Exposed aromatic and aliphatic side chains lay among charged ones at this site on a response regulator receiver domain protein from Rhodospirillales. The chemical problem for a 74-residue minibinder was to cover the greasy surface without leaving nearby charges stripped of water and unpaired. All complexes described here were computer models, and every binding outcome was a prediction drawn from them.

Target sequence: MTPVSRSKHPGGPEPAAAAKPVALVIEDDGVISLELRLMLARRGWRSMAATNWEEAFLCWRRERCDLLVVDGCLRDGEDGIALARALTGDRPTPLVFVTAGPERVDDAGLAGVPVVAKPFIAREFLAAVERALAGRKAAARVA

Starting binder: MRKRTLREFIRERYRRYGGVLPDEAVDEILDEIARRRGVEEVDEKEYDDSELRRLDAGDKFIIYTELFDALDAR

Predicted starting complex, target first:
């Protein structure tokens, strides 16, 4: 007659709420970074922000992310394309470039990586994000 | 314009996070960079800020990976 009272939660452990997908936004302009992160937040993403290589590596090792959003040209000529290569080479991750110099990405031979030219609108950016995510799924199925 | 060697740069970054990297750990980082570059040793070239920002991506990957690994090991 005594109920099994050790575990009083009536539905059993509820699965943890589905974790939001996480983006790492690498952009040295604070206004543009905030705009990108707000666009992502409206689609259910949480985001981290970095403005340079050092901050990006700190974020990268602190938390796995599901998407990289990278400006190909950071402050003072710092190379965002090479940064994206270094990170995705360490751990394959969907990637979108958002940059004033889209031709530099094309010249770097990153075929198939979505590139959004600045200035942009939310529709352009979010479409590029969807393309990056779809490409990851297709590659994973083949492998 | 201020210039410094990669050794000095690595030490500056570790100090920024409140620590002192042992000389042996700095040597290991430089040795790894040398191996990646295909050379016997990293030379004593001095870099200004612009040159460091444009440092080869593989070298930066080694530097920042090892730096943060060393900080976590404290």
């Amino acid at each position: 007659m005594t109920p099994v009272s050790r575990s009083k939660h009536p539905g059993g452990p509820e699965p943890a709420a589905a974790a939001k997908p996480v983006a790492l936004v690498i952009e040295d302009d604070g206004v543009i970074s905030l705009e990108l992160r707000l666009m992502l937040a409206r689609r259910g993403w949480r985001s981290m922000a970095a403005t340079n290589w050092e901050e990006a590596f700190l974020c990268w090792r602190r938390e796995r992310c599901d998407l990289l959003v990278v400006d190909g040209c950071l402050r003072d000529g710092e190379d965002g394309i090479a940064l994206a290569r270094a990170l995705t080479g360490d751990r394959p991750t969907p990637l979108v470039f958002v940059t004033a110099g889209p031709e530099r990405v094309d010249d770097a031979g990153l075929a198939g990586v979505p590139v959004v030219a600045k200035p942009f609108i939310a529709r352009e950016f979010l479409a590029a994000v969807e393309r990056a995510l779809a490409g990851r799924k297709a590659a994973a199925r083949v492998a | 314009m201020r210039k410094r060697t990669l050794r000095e740069f690595i030490r500056e970054r570790y100090r920024r996070y409140g620590g002192v990297l042992p000389d042996e750990a700095v040597d290991e980082i430089l040795d790894e960079i040398a191996r990646r570059r295909g050379v016997e040793e990293v030379d004593e070239k001095e870099y200004d800020d612009s040159e460091l920002r444009r440092l080869d991506a593989g070298d930066k990957f080694i530097i920042y990976t090892e730096l943060f690994d060393a900080l976590d090991a404290r």

On the target, W53, F57 and L58 formed a helical patch flanked by E54 and R61, with D76 in a nearby loop and E78 on a strand. The binder laid helix 4 across the patch, while helix 1 approached target E54 and helix 3 approached target D76. Each variant was made from, and compared with, the working design, meaning the best one so far. Mutations always refer to the binder.

## Variant 1

R53->N + F61->V increased predicted affinity. In helix 3, the binder's arginine had formed a salt bridge with target D76, whereas asparagine lay against target E78. In helix 4, phenylalanine had touched target F57 and D90, and the smaller valine met target W53 instead. Shorter side chains may have let the helices seat better, although neither mutation was tested alone. Both entered the working design.

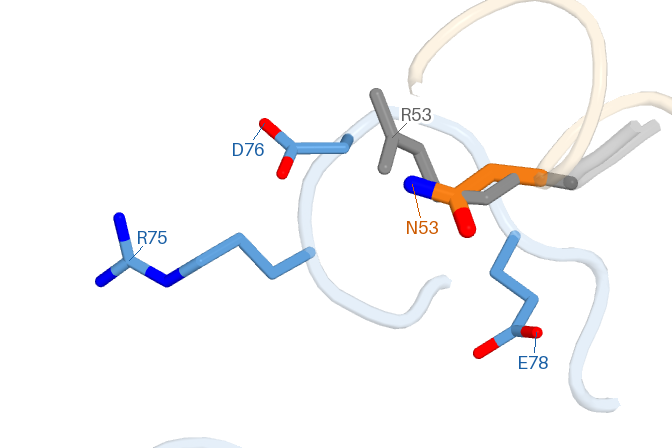
R53->N near target R75, D76 and E78, with the old side chain gray, the new one orange and target residues blue. Each close-up shows one of several predicted models, with close polar atoms joined by dashes; the description keeps to bonds found in a majority of the models.

## Variant 2

With Y64->D + D69->N, predicted affinity fell sharply, and no reliable pose emerged. The binder's tyrosine had covered target W53, E54 and F57, and its aspartate had paired with target R61. Putting an acid on the aromatic patch beside a glutamate, while neutralizing a salt bridge, plausibly cost both packing and attraction. The pair was discarded.

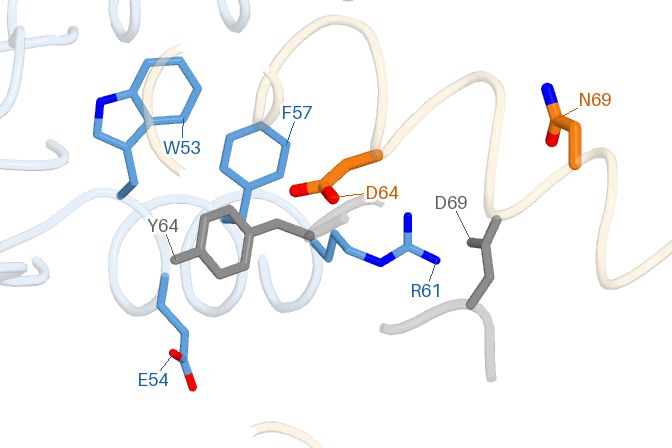
Y64->D + D69->N laid onto the earlier pose, with target W53, E54, F57 and R61.

## Variant 3

N53->R + V61->Y was predicted to bind more weakly and was dropped. Arginine regained the salt bridge to target D76 but also approached the like charge of target R75. Tyrosine rested on target F57 and A86, giving up valine's contact with target W53. Either the repulsion or the redirected packing could have outweighed the restored ion pair.

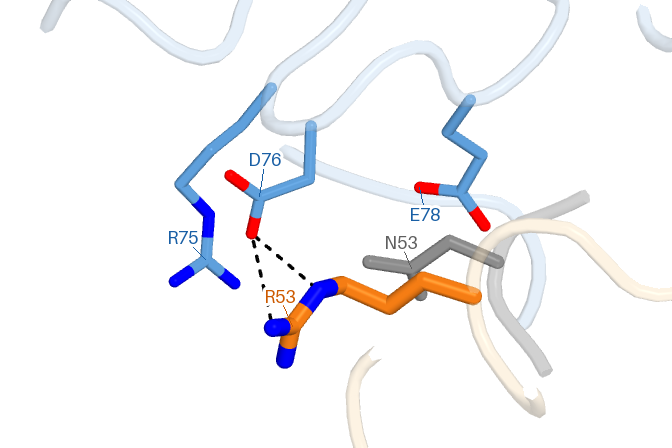
N53->R beside target R75, D76 and E78.

## Variant 4

S50->H + D72->G lowered predicted affinity, leaving the working design unchanged. In helix 3, histidine made a hydrogen bond to target D76, which serine had only grazed. Glycine, however, abolished the aspartate's salt bridge to target R61. The new bond apparently did not repay that loss, and glycine may also have loosened the end of helix 4.

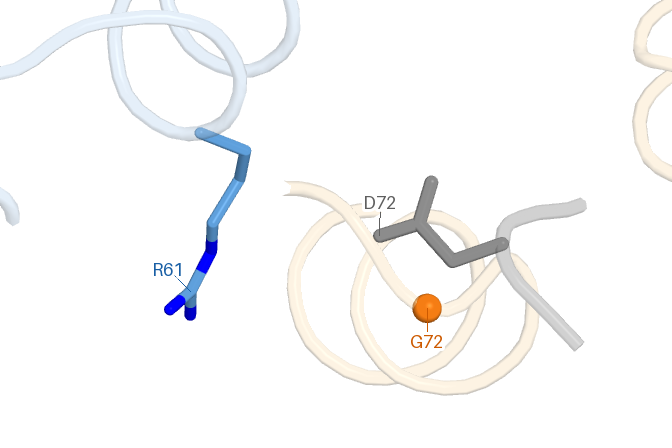
D72->G opposite target R61.

## Variant 5

S50->A + Y64->W was expected to be a stronger binder. Alanine settled against target D76, and tryptophan covered the same target residues as tyrosine had: W53, E54 and F57. Binder K60 gained packing against target E78, while binder Y17 lost its packing against target E54. The broader ring may have buried more of the patch, and alanine generally favors a helix, but their contributions could not be separated. Both were carried forward.

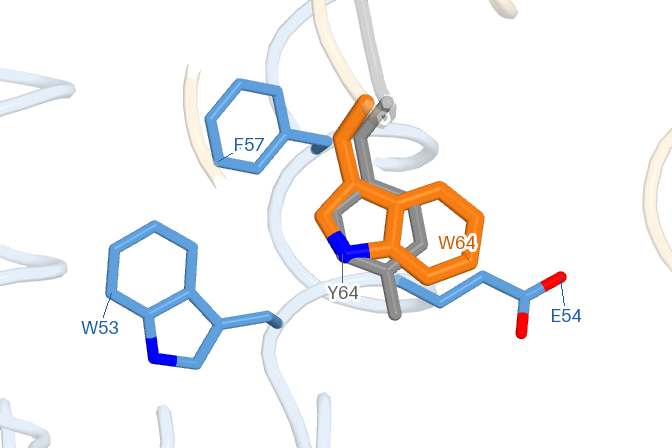
Y64->W against target W53, E54 and F57.

## Variant 6

R54->S + K60->H was predicted to bind far more weakly, with no dependable model of the complex, and was rejected. Binder R54 had only brushed target D76 and G77. Binder K60 had done more, laying its hydrocarbon stem on target W53 and pairing its charge with target E78. Histidine, shorter and mostly neutral, seemed unlikely to fill both roles.

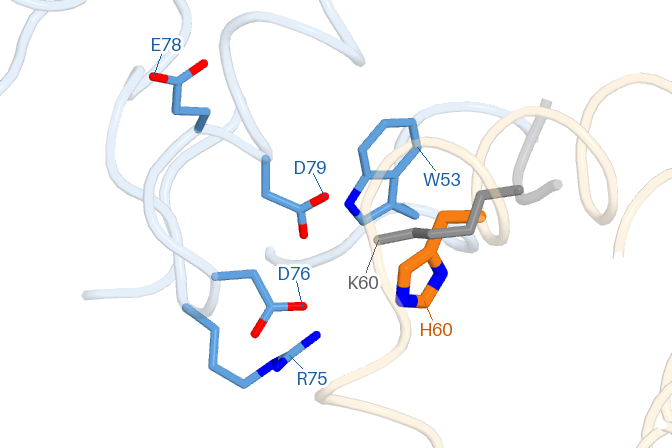
K60->H with target W53, R75, D76, E78 and D79.

## Variant 7

Predicted affinity decreased steeply with R54->Y + F68->R, and the binder's placement became uncertain. Binder R54 had been peripheral, but binder F68 had nestled against target F57, L58 and R61. Arginine there would have brought a positive charge onto hydrophobic surface next to another arginine, making it the likelier culprit. Neither mutation was kept.

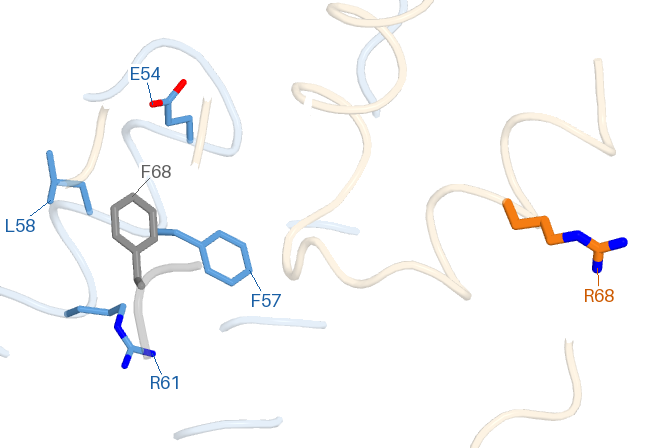
F68->R superimposed on the earlier pose, with target E54, F57, L58 and R61.

## Variant 8

R13->Y + V61->I was expected to be a much weaker binder and was set aside. No trustworthy pose was found. Tyrosine could not have replaced the salt bridge from binder R13, in helix 1, to target E54. Isoleucine added only one carbon to the valine that touched target W53, although crowding there remained possible.

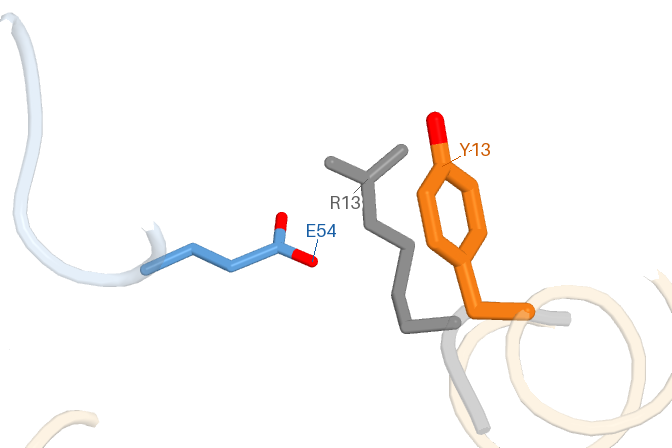
R13->Y placed on the earlier pose beside target E54.

## Variant 9

A50->E + F68->L brought a large decrease in predicted affinity and was not retained. Glutamate lost alanine's contact with target D76, as might be expected of one acid facing another. Leucine still reached target F57, L58 and R61, but touching the same residues need not have meant covering them as fully as a flat ring did.

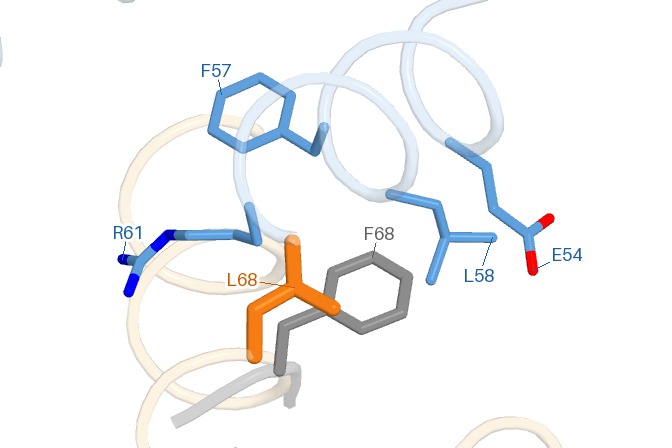
F68->L among target E54, F57, L58 and R61.

## Variant 10

The variant carrying A50->S + F68->M was predicted to bind much more weakly and was abandoned. Serine did not maintain alanine's contact with target D76. Methionine held on to target F57 but lost target L58 and R61, and binder K60 no longer packed against target E78. A flexible hydrophobic chain appeared to be a poor substitute for the ring, although the serine may have shared the blame.

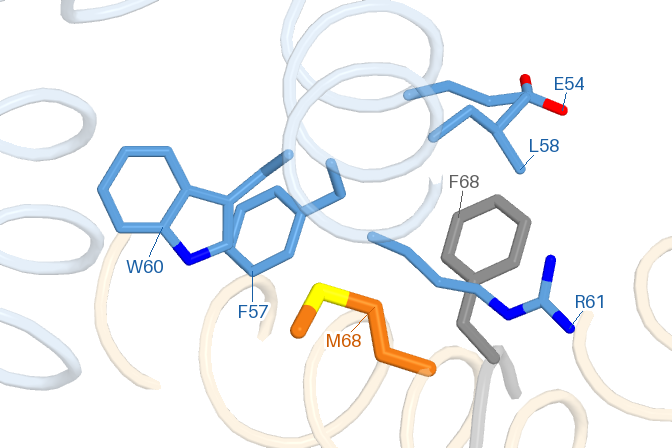
F68->M with target E54, F57, L58, W60 and R61.

## Variant 11

A57->G + D69->A reduced predicted affinity substantially, so the working design stood. Without its methyl group, binder position 57 scarcely reached target W53, and alanine at 69 could not form the aspartate's salt bridge to target R61. Binder N53 also lost contact with target E78. Glycine may additionally have destabilized helix 4.

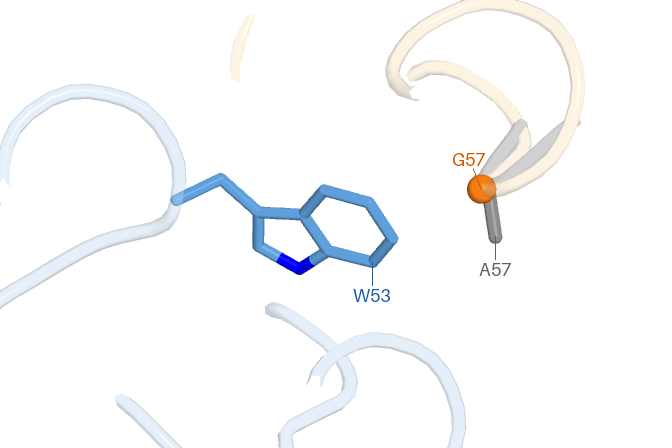
A57->G beside target W53, with the old binder laid onto the new pose.

## Variant 12

For N53->E + W64->I, predicted binding was far weaker and the pose unresolved. In the working design, the binder's asparagine had lain against target D76 and E78 and made a hydrogen bond to D76, so glutamate risked repulsion from both. Isoleucine offered much less surface than tryptophan for covering target W53, E54 and F57. Both mutations were discarded.

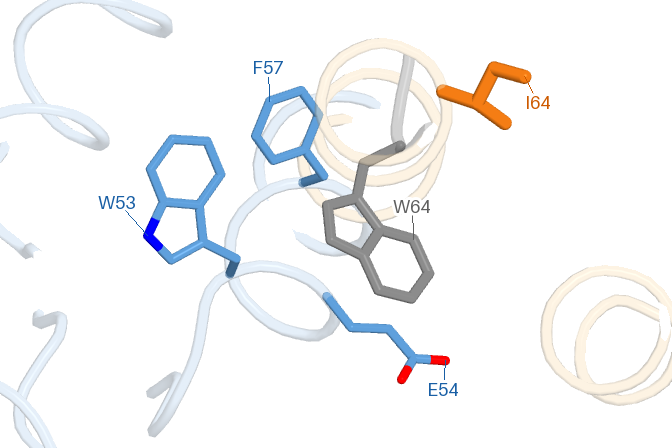
W64->I overlaid on the earlier pose, with target W53, E54 and F57.

## Variant 13

A50->E + D69->N was expected to be a far weaker binder and went no further. Where alanine had packed, glutamate placed a negative charge close to target D76. Asparagine, although similar in size to aspartate, lost the interaction with target R61. The variant thus introduced a likely repulsion at one edge of the site and removed an attraction at the other.

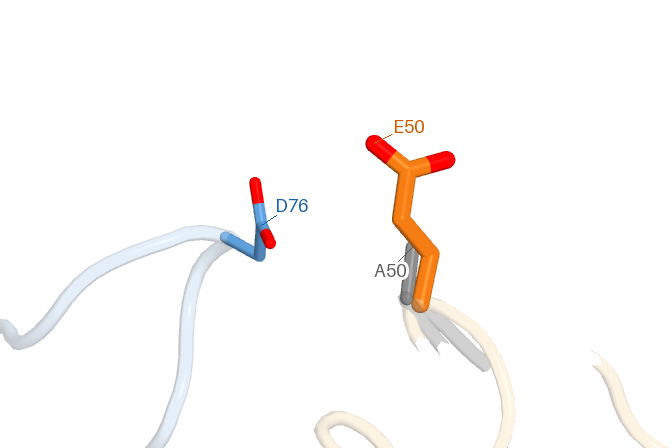
A50->E next to target D76.

## Variant 14

R15->A + A25->V was predicted to bind more tightly. Neither position, in binder helices 1 and 2 respectively, made steady contact with the target before or after, and binder K60 even lost its packing against target E78. The contacts therefore did not explain the gain, which may have arisen within the binder's own fold. Both mutations joined the working design.

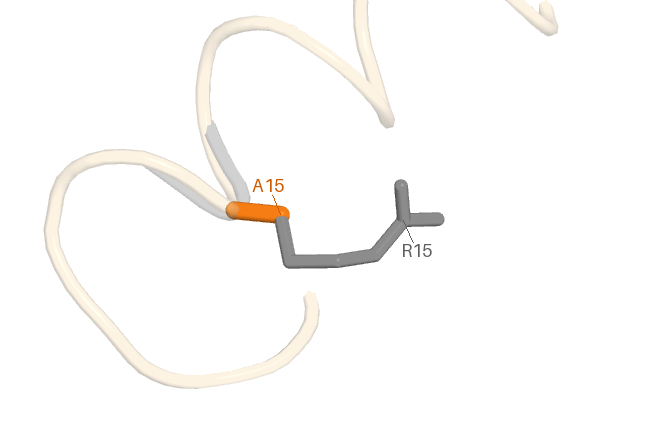
R15->A with the old binder laid onto the new pose and no target residue close enough to be drawn.

## Variant 15

Predicted affinity dropped greatly with D72->E + R74->F, and neither was adopted. Glutamate preserved the salt bridge to target R61, while the binder's terminal residue 74 had no steady target contact as either arginine or phenylalanine. The contacts offered no clear explanation, although a more flexible acid or an exposed ring might have carried a cost.

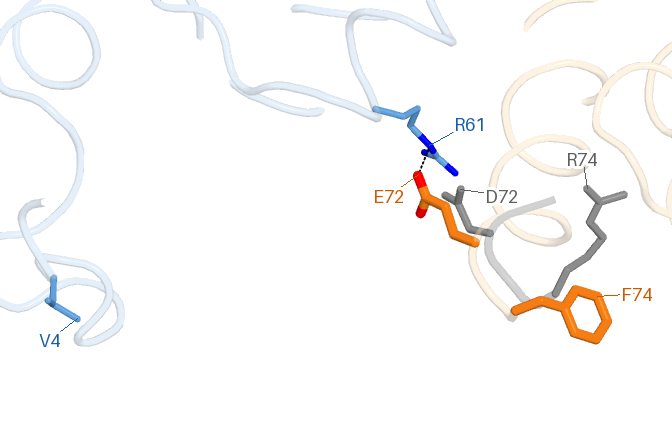
D72->E + R74->F with target V4 and R61.

## Variant 16

W64->R + R74->F was predicted to bind far more weakly and yielded no credible pose, so it was rejected. Arginine might in principle have paired with target E54, but it removed the ring that had covered target W53 and F57. Because R74->F had also appeared in variant 15, the loss could not be assigned to binder position 64 alone.

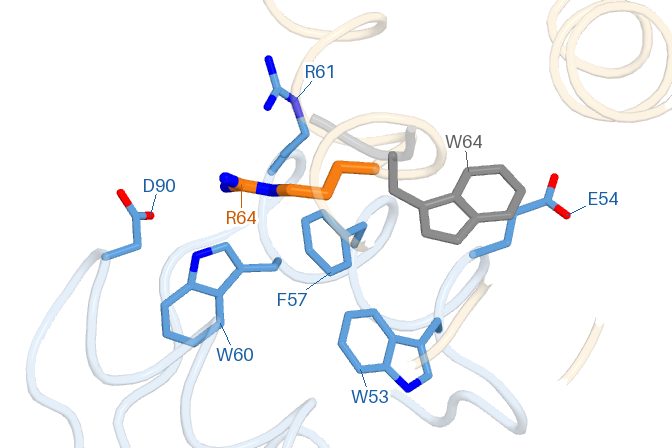
W64->R set onto the earlier pose, with target W53, E54, F57, W60, R61 and D90.

## Variant 17

E8->K + F68->L decreased predicted affinity and was not kept. Binder position 8, in helix 1, made no steady target contact with either charge. Leucine retained target F57, L58 and R61 but lost the ring's contact with target E54, and binder A50 slipped from target D76. Poorer coverage by leucine was a reasonable inference, consistent with variant 9.

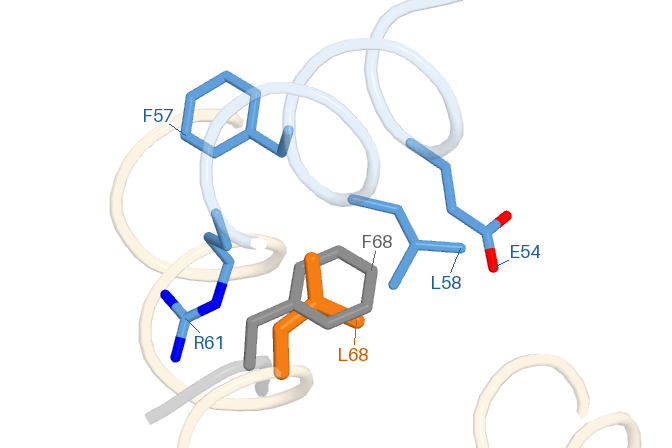
F68->L facing target E54, F57, L58 and R61.

## What the predictions favored

Variant 14 was the best design overall, differing from the start by R15->A + A25->V + S50->A + R53->N + F61->V + Y64->W. It was predicted to bind far more tightly than the starting binder, and its interface was modeled with confidence.

Final binder: MRKRTLREFIRERYARYGGVLPDEVVDEILDEIARRRGVEEVDEKEYDDAELNRLDAGDKVIIWTELFDALDAR

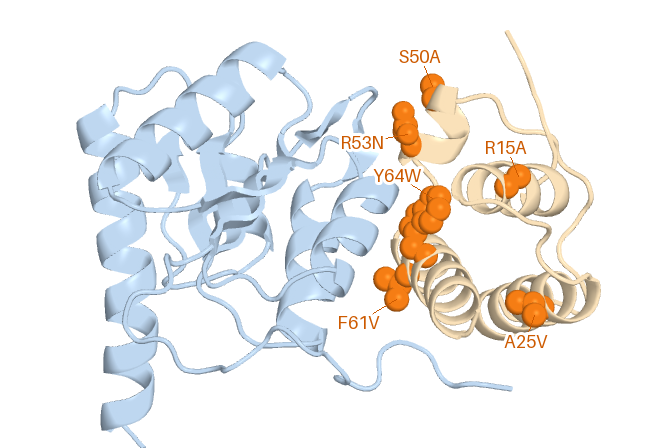
The whole final complex, with the target pale blue, the binder pale orange and side chains that differ from the start as orange spheres.

The predictions favored a hydrophobic face on binder helix 4. Aromatic rings at binder positions 64 and 68, tryptophan and phenylalanine, together covered target W53, E54, F57, L58 and R61, while the compact binder residues A57 and V61 fitted against target W53. Around this core, binder K60 paired with target E78, and binder D69 and D72 with target R61. Binder R13 and R16 formed salt bridges to target E54, which also made a hydrogen bond with binder Y17. Near target D76, the models preferred small, neutral binder residues: alanine at 50 and asparagine at 53.

Because mutations came in pairs, the warnings were inferences. The predictions argued against charged or nonaromatic residues at binder positions 64 and 68, acids facing target D76, glycine in helix 4, and loss of the charges that partnered target E54, R61 and E78.